The target is a cysteine-rich repeat-containing protein from Desulfobulbales.

Target sequence: MKKNTLFALATILFLVPSVFASESPAEQEIKAALDRFGEGCQAELNSYCKDVTPGENRILACLYAFSDKLSPRCEMALYDSIGQLNRTVTNLAYTTHECDADLTNNCSNIQPGEGRLLECLKKNKTNVSKRCLDALKDVGWVK

Starting binder sequence: MTEEEQRRMIRFMFKFLAVLEESLEKGKSLVEMLEAMIGIFKEFPPEDDPQVRPFMQTLEEIKEFLKKQ

Folding the sequences together gives this model.
Amino acid sequence: MKKNTLFALATILFLVPSVFASESPAEQEIKAALDRFGEGCQAELNSYCKDVTPGENRILACLYAFSDKLSPRCEMALYDSIGQLNRTVTNLAYTTHECDADLTNNCSNIQPGEGRLLECLKKNKTNVSKRCLDALKDVGWVK
Amino acid sequence: MTEEEQRRMIRFMFKFLAVLEESLEKGKSLVEMLEAMIGIFKEFPPEDDPQVRPFMQTLEEIKEFLKKQ
Repeated sequence: MKKNTLFALATILFLVPSVFASESPAEQEIKAALDRFGEGCQAELNSYCKDVTPGENRILACLYAFSDKLSPRCEMALYDSIGQLNRTVTNLAYTTHECDADLTNNCSNIQPGEGRLLECLKKNKTNVSKRCLDALKDVGWVK
Repeated sequence: MTEEEQRRMIRFMFKFLAVLEESLEKGKSLVEMLEAMIGIFKEFPPEDDPQVRPFMQTLEEIKEFLKKQ
């Protein structure tokens, strides 16, 4: 897979874990929100933060240092990324509430993380309630 | 929103994103990530914003549910 120059700059802002572990849909949404923020602030990254070494929040710290000079597009991207994170948290609350019994009954030996609970629910679809499956479909985490 | 409230909100948003980025970089668990997010609200509480308190309460509920799992 070949990344273009635009993605390379955005990836430099936000470190992406290797492919050794699967990611939950919630983690994927969080990463996407961070990437969208970087894309919306590309002008600022090129103008103020081009020589900053990625990692350890250094690029975010650089953008914050210039927060009084962010363009309307970059500010909107900041607000949009926070809005996406709020939706992700809300979707986690909704699905965990609707799937509580199904997780207890079918997935009690599964540790949270790396999408393991969702994969367990998907493997046990025939024993998982319609209420739970409908919630997962509502938030777009299951087809 | 006053200019001071806007600066406080922007600072809060950047701290929130930084915590999430660090959590992803270090491979922290979802529970650890939720704990870190809750900590930001306690350290840098926005003024009594009606949107912030329900969000923090939601984070606490998810965290407690996952700890019991």

All structures here are computer models, and every effect on binding is predicted from them rather than measured.

In which direction, if any, does the binder substitution F16→W move predicted binding? Downward: it deteriorates. F16, on the binder's first helix, rests against target I82 and L85. Tryptophan keeps I82 but trades L85 for polar N86, and binder Q69 loses its hydrogen bond to the backbone of target C107. The larger ring may fit this hydrophobic patch poorly. The starting design remains the baseline.

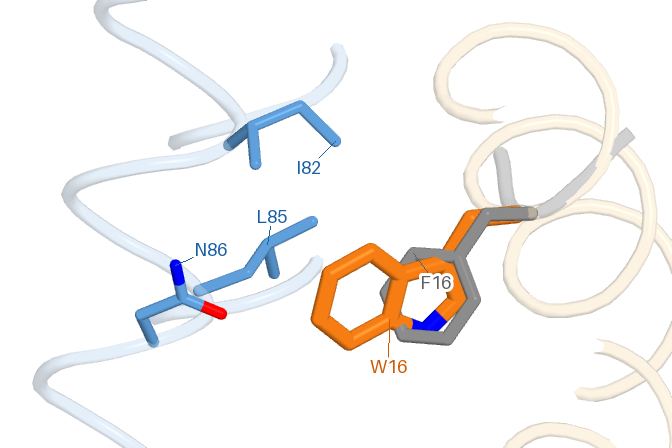
F16→W beside target I82, L85 and N86, with the old side chain gray, the new one orange and target residues blue. The close-ups each come from a single predicted structure, whose polar contacts are dashed; the text follows the consensus of the predictions, so the two can differ.

Does binding survive I10→L + L66→M intact? No, it is predicted to weaken. In the first helix, I10 only grazes target S67, E75, L78 and Y79, while leucine settles against S67. In the third helix, methionine keeps L66's contact with target P112. Binder L17 gains target L60, but Q69 loses its bond to C107. These modest shifts do not reveal which substitution is responsible, and neither is kept.

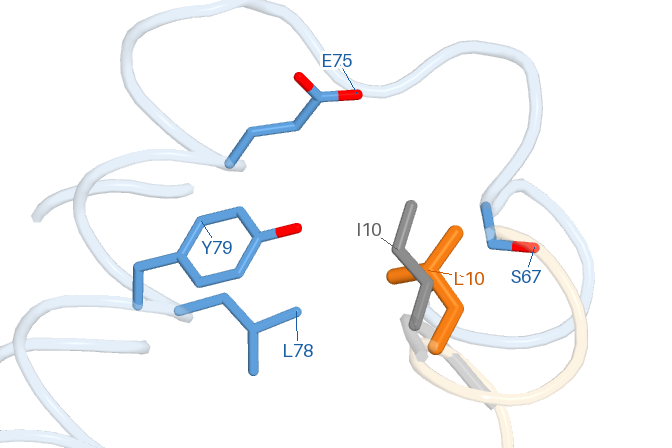
I10→L with target S67, E75, L78 and Y79.

What is the expected binding outcome of Q6→R + A18→M? Probably improved binding. Q6 hardly reaches target E75 and Y79, whereas arginine forms a salt bridge with E75. Further along the first helix, methionine preserves A18's backbone hydrogen bond to target N57 and adds packing against N57, L60 and A61. Binder L24 and E25 also gain target E27 and G55, respectively. Both the charge pairing and the fuller packing could help, and the pair enters the baseline.

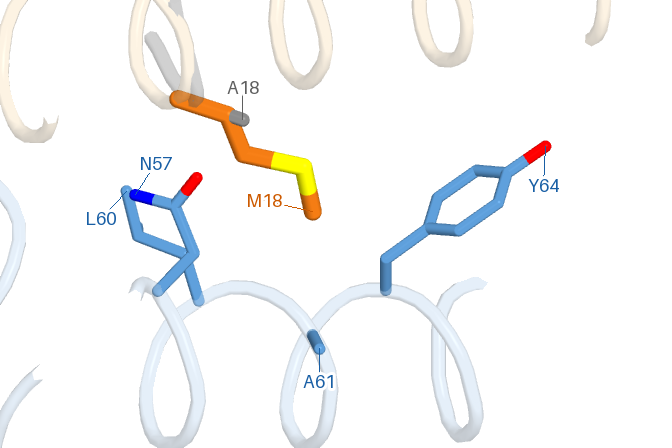
A18→M with target N57, L60, A61 and Y64.

Which way, if at all, does predicted binding shift with F55→E + L66→E? Sharply downward. In the third helix, F55 lies against target N86 and V89, and L66 against P112. E55 merely brushes the target and E66 makes no lasting contact, while binder T58 and L59 both let go of V89. Placing charges against largely nonpolar surface probably loosens this helix, outweighing a few new contacts along the first. The baseline stands.

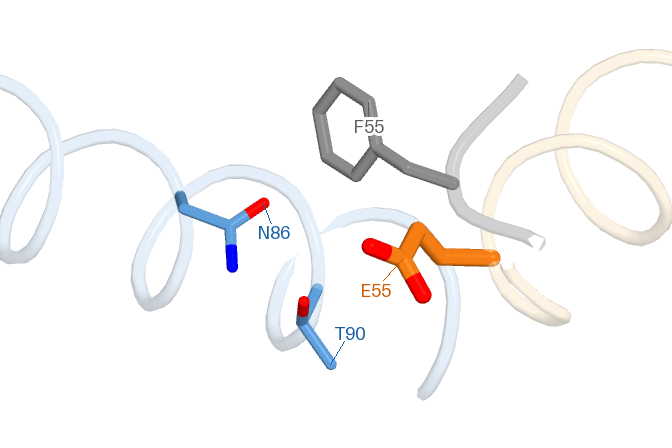
F55→E near target N86 and T90, with the old binder overlaid on the new pose.

Does binding hold up under M56→L? Yes, and it is predicted to improve. Neither side chain at this third-helix position stays in touch with the target, so the contacts do not explain the gain. Leucine might support the binder's own fold better. It joins the baseline.

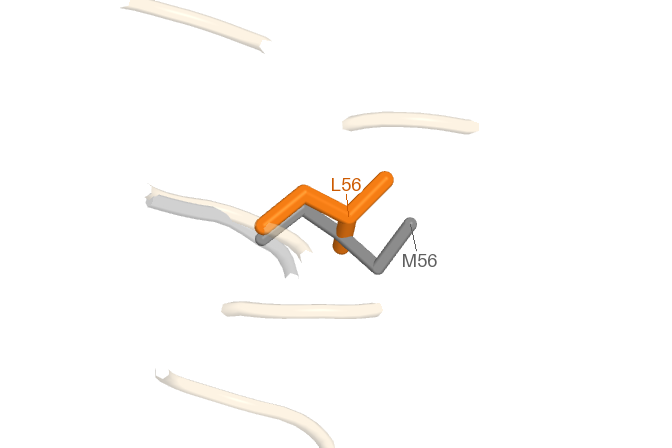
M56→L, with no target residue close enough to draw.

What should be expected of E25→I + L59→F? Probably much diminished binding. In the baseline, E25 of the first helix touches target G55 and hydrogen-bonds to the backbone of E56. Isoleucine cannot make that bond and meets target V16 instead. L59 packs against target V89, but phenylalanine only skims N86. Despite some gains elsewhere, binder F16 loses L85, E21 loses L34 and Q69 loses its bond to C107. The ring may be too bulky for its place, though its effect is not isolated. Both substitutions are dropped.

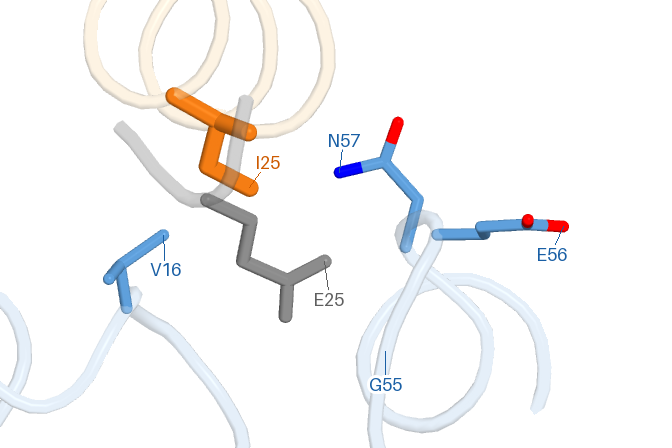
E25→I with target V16, G55, E56 and N57.

Does M9→T push predicted binding in either direction? There is no appreciable change. Methionine and threonine alike make only glancing contact with target Y79, which suggests that this first-helix position contributes little. The baseline keeps M9.

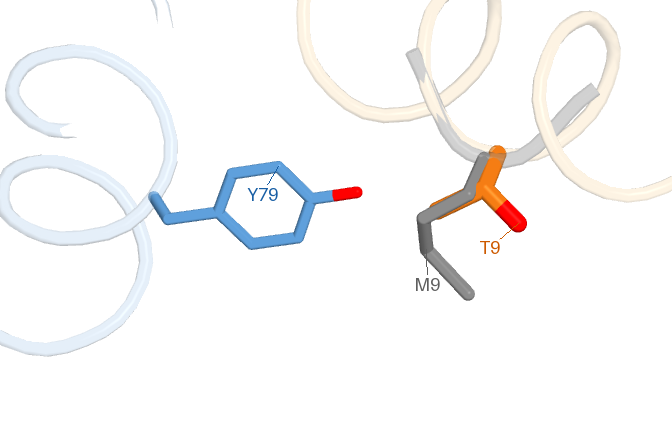
M9→T beside target Y79.

Does binding come through E22→R intact? Yes, it is predicted to stay about the same. E22, in the first helix, scarcely touches target N57. Arginine lies against both E56 and N57 but forms no salt bridge with the glutamate. Extra contact with this polar loop seems to be worth little, and E22 stays.

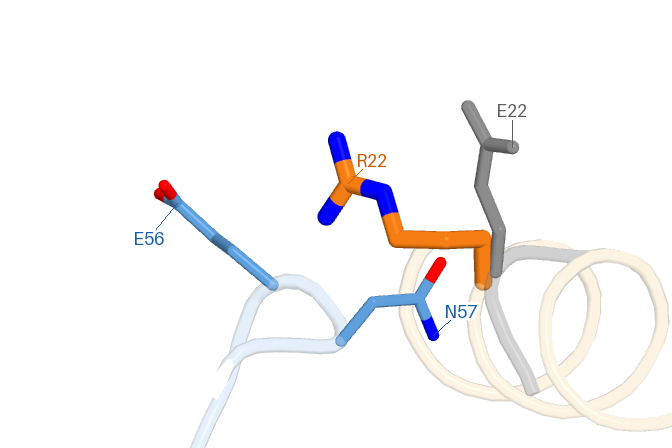
E22→R with target E56 and N57.

What is the likely outcome of F55→Y + Q69→K? Probably diminished binding. Tyrosine retains F55's packing on target N86 and V89 and adds a hydrogen bond to N86. At the binder's C-terminus, lysine keeps Q69's contacts with target P112 and L117 but bonds to T104 instead of the C107 backbone. Binder L66 loses P112, and binder E3 comes close to the like-charged target D68. The new hydrogen bonds apparently do not offset these changes, and the baseline is retained.

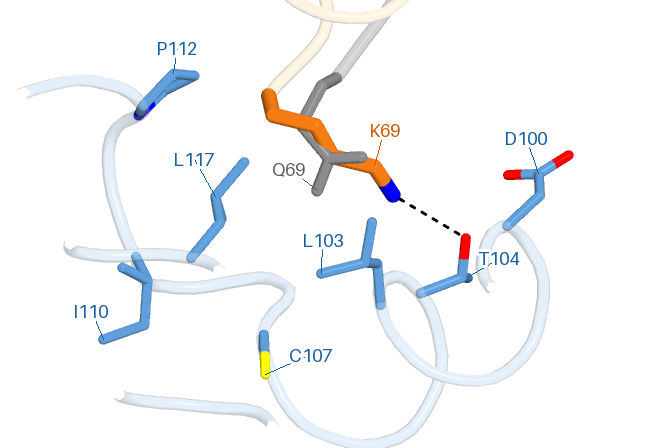
Q69→K among target residues including T104, C107, P112 and L117.

In which direction, if any, does F16→Y + E21→L take predicted binding? Steeply downward. Like tryptophan, tyrosine at 16 leaves target L85 for N86, this time with a hydrogen bond. Leucine at 21, also in the first helix, keeps the packing on target L34 and L60 but cannot bond to N57. Although other contacts form, binder L17, L20 and L24 lose target L34, I30 and K31, respectively. The helix appears to sit less well, and either substitution could contribute. Neither is carried forward.

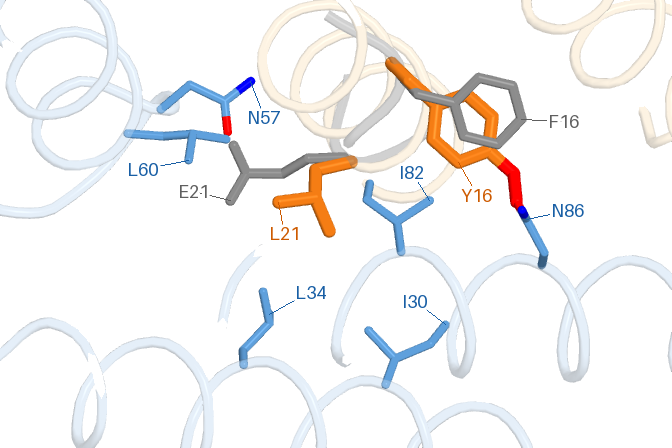
F16→Y + E21→L with target I30, L34, N57, L60, I82 and N86, the old binder overlaid on the new pose.

Does binding survive F16→L + K63→R intact? Yes, and the model predicts an improvement. Leucine gives up target I82 but holds L85, which binder F55 now reaches too. Position 63, in the third helix, has no persistent target contact as lysine or arginine. Together with the tryptophan and tyrosine candidates, this suggests that position 16 suits a compact hydrophobe resting on L85, although R63 may share the credit. This candidate becomes the baseline.

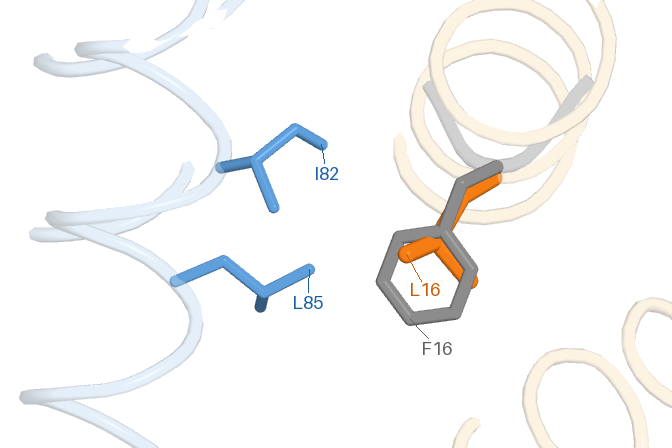
F16→L with target I82 and L85.

What is the expected binding outcome of P54→Q? Probably improved binding. Neither residue keeps contact with the target, so any explanation is indirect. Proline lacks the backbone NH used in helical hydrogen bonding, and glutamine may let the third helix sit more favorably beside the interface residue F55. Q54 is added to the baseline.

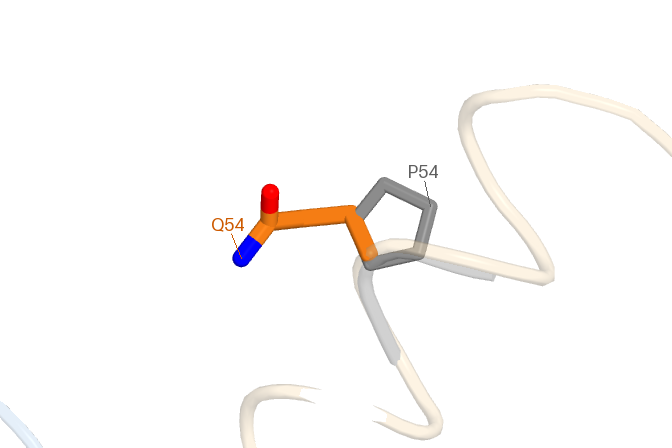
P54→Q, with no target residue near enough to show.

Which way, if at all, does R6→Y + E25→N move predicted binding? Neither way to any real extent. Tyrosine replaces the salt bridge to target E75 with a hydrogen bond and packing on the same residue. Asparagine loses E25's bond to the backbone of target E56. Unless the effects cancel, neither original interaction seems essential. The baseline is unchanged.

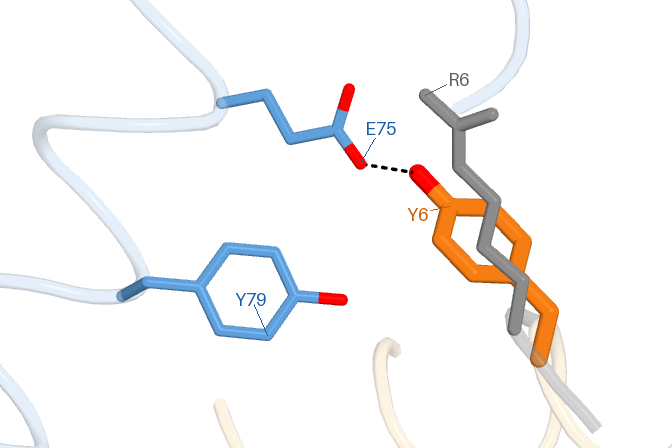
R6→Y with target E75 and Y79.

Does binding withstand R7→Y? Yes, it is predicted to remain roughly intact. R7, early in the first helix, forms a salt bridge with target D68, while tyrosine simply lies against that residue. Salt bridges near water often yield little net benefit, which may be why packing serves about as well. R7 is kept.

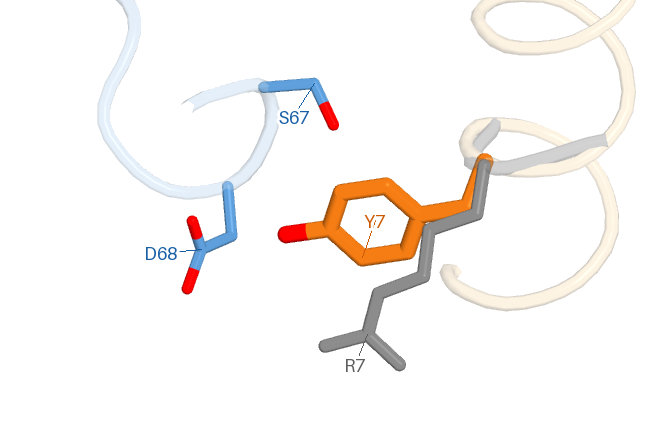
R7→Y with target S67 and D68.

What is the likely effect of E21→Q? Probably unchanged binding. Glutamine still packs against target L34 and L60 but loses the hydrogen bond to N57. That bond and the negative charge therefore look dispensable, so their loss alone is unlikely to explain the drop with F16→Y + E21→L. The baseline keeps E21.

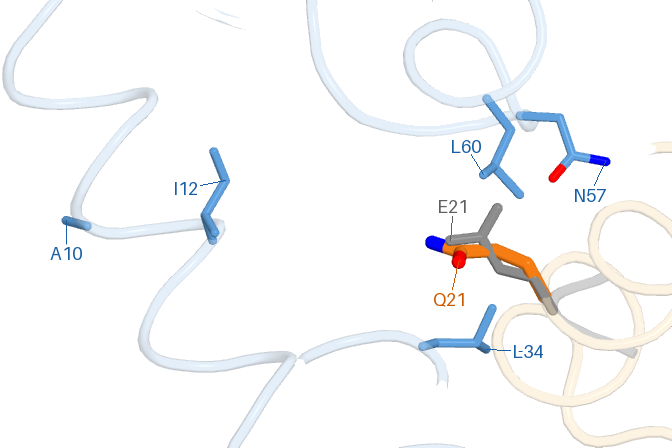
E21→Q with nearby target residues including L34, N57 and L60.

Does F14→Y + E21→N shift predicted binding in either direction? Not appreciably. F14, in the first helix, sits among target F37, L63, Y64, L70 and L78. Tyrosine keeps all but L70, though binder I10 also loses L78. Asparagine preserves both the packing at 21 and the bond to target N57. The pocket seems to accept an added hydroxyl as long as the ring remains. The baseline stands.

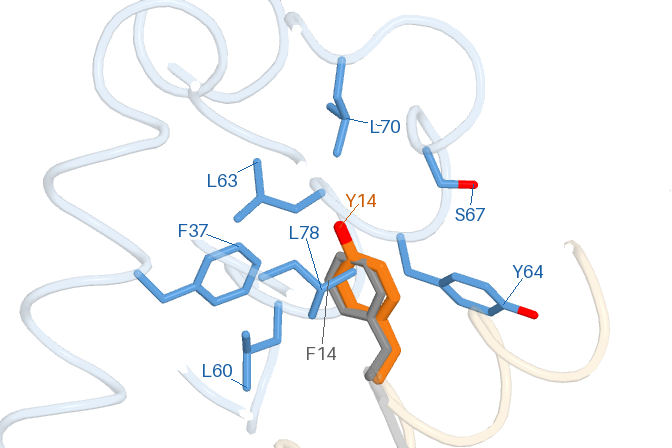
F14→Y with target F37, L60, L63, Y64, S67, L70 and L78.

The best design overall carries Q6→R + F16→L + A18→M + P54→Q + M56→L + K63→R. It is predicted to bind far better than the starting design, and its interface is modelled with confidence.

Final binder sequence: MTEEERRRMIRFMFKLLMVLEESLEKGKSLVEMLEAMIGIFKEFPPEDDPQVRQFLQTLEEIREFLKKQ

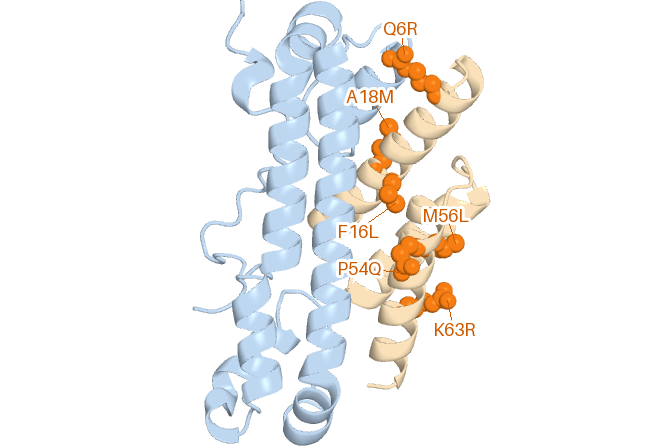
The final complex, with the target pale blue, the binder pale orange and side chains that differ from the start as orange spheres.

For this target, the predictions favor a broad hydrophobic face on the binder's first helix. That means an aromatic ring at 14 for the pocket around target F37 and Y64, and a compact leucine at 16 against L85. A methionine at 18, introduced alongside R6, reaches L60 and A61. Binder M13, L17, L20 and L24, never substituted, extend the face across target I30, L34, L78 and I82.

On the third helix, the favored designs keep nonpolar F55, L59, I62, F65 and L66 along the target surface from L85 and V89 to P112. Away from the target, they prefer glutamine to proline at 54 and leucine to methionine at 56.

Polar contacts look more forgiving. Arginine or tyrosine serves at 6 and 7, facing target E75 and D68, and glutamate, glutamine or asparagine serves at 21. The predictions argue against larger or more polar rings at 16. With less certainty, since these substitutions came in pairs, they also disfavor glutamates at 55 and 66, phenylalanine at 59, and new hydrogen bonds that come with a loss of hydrophobic packing.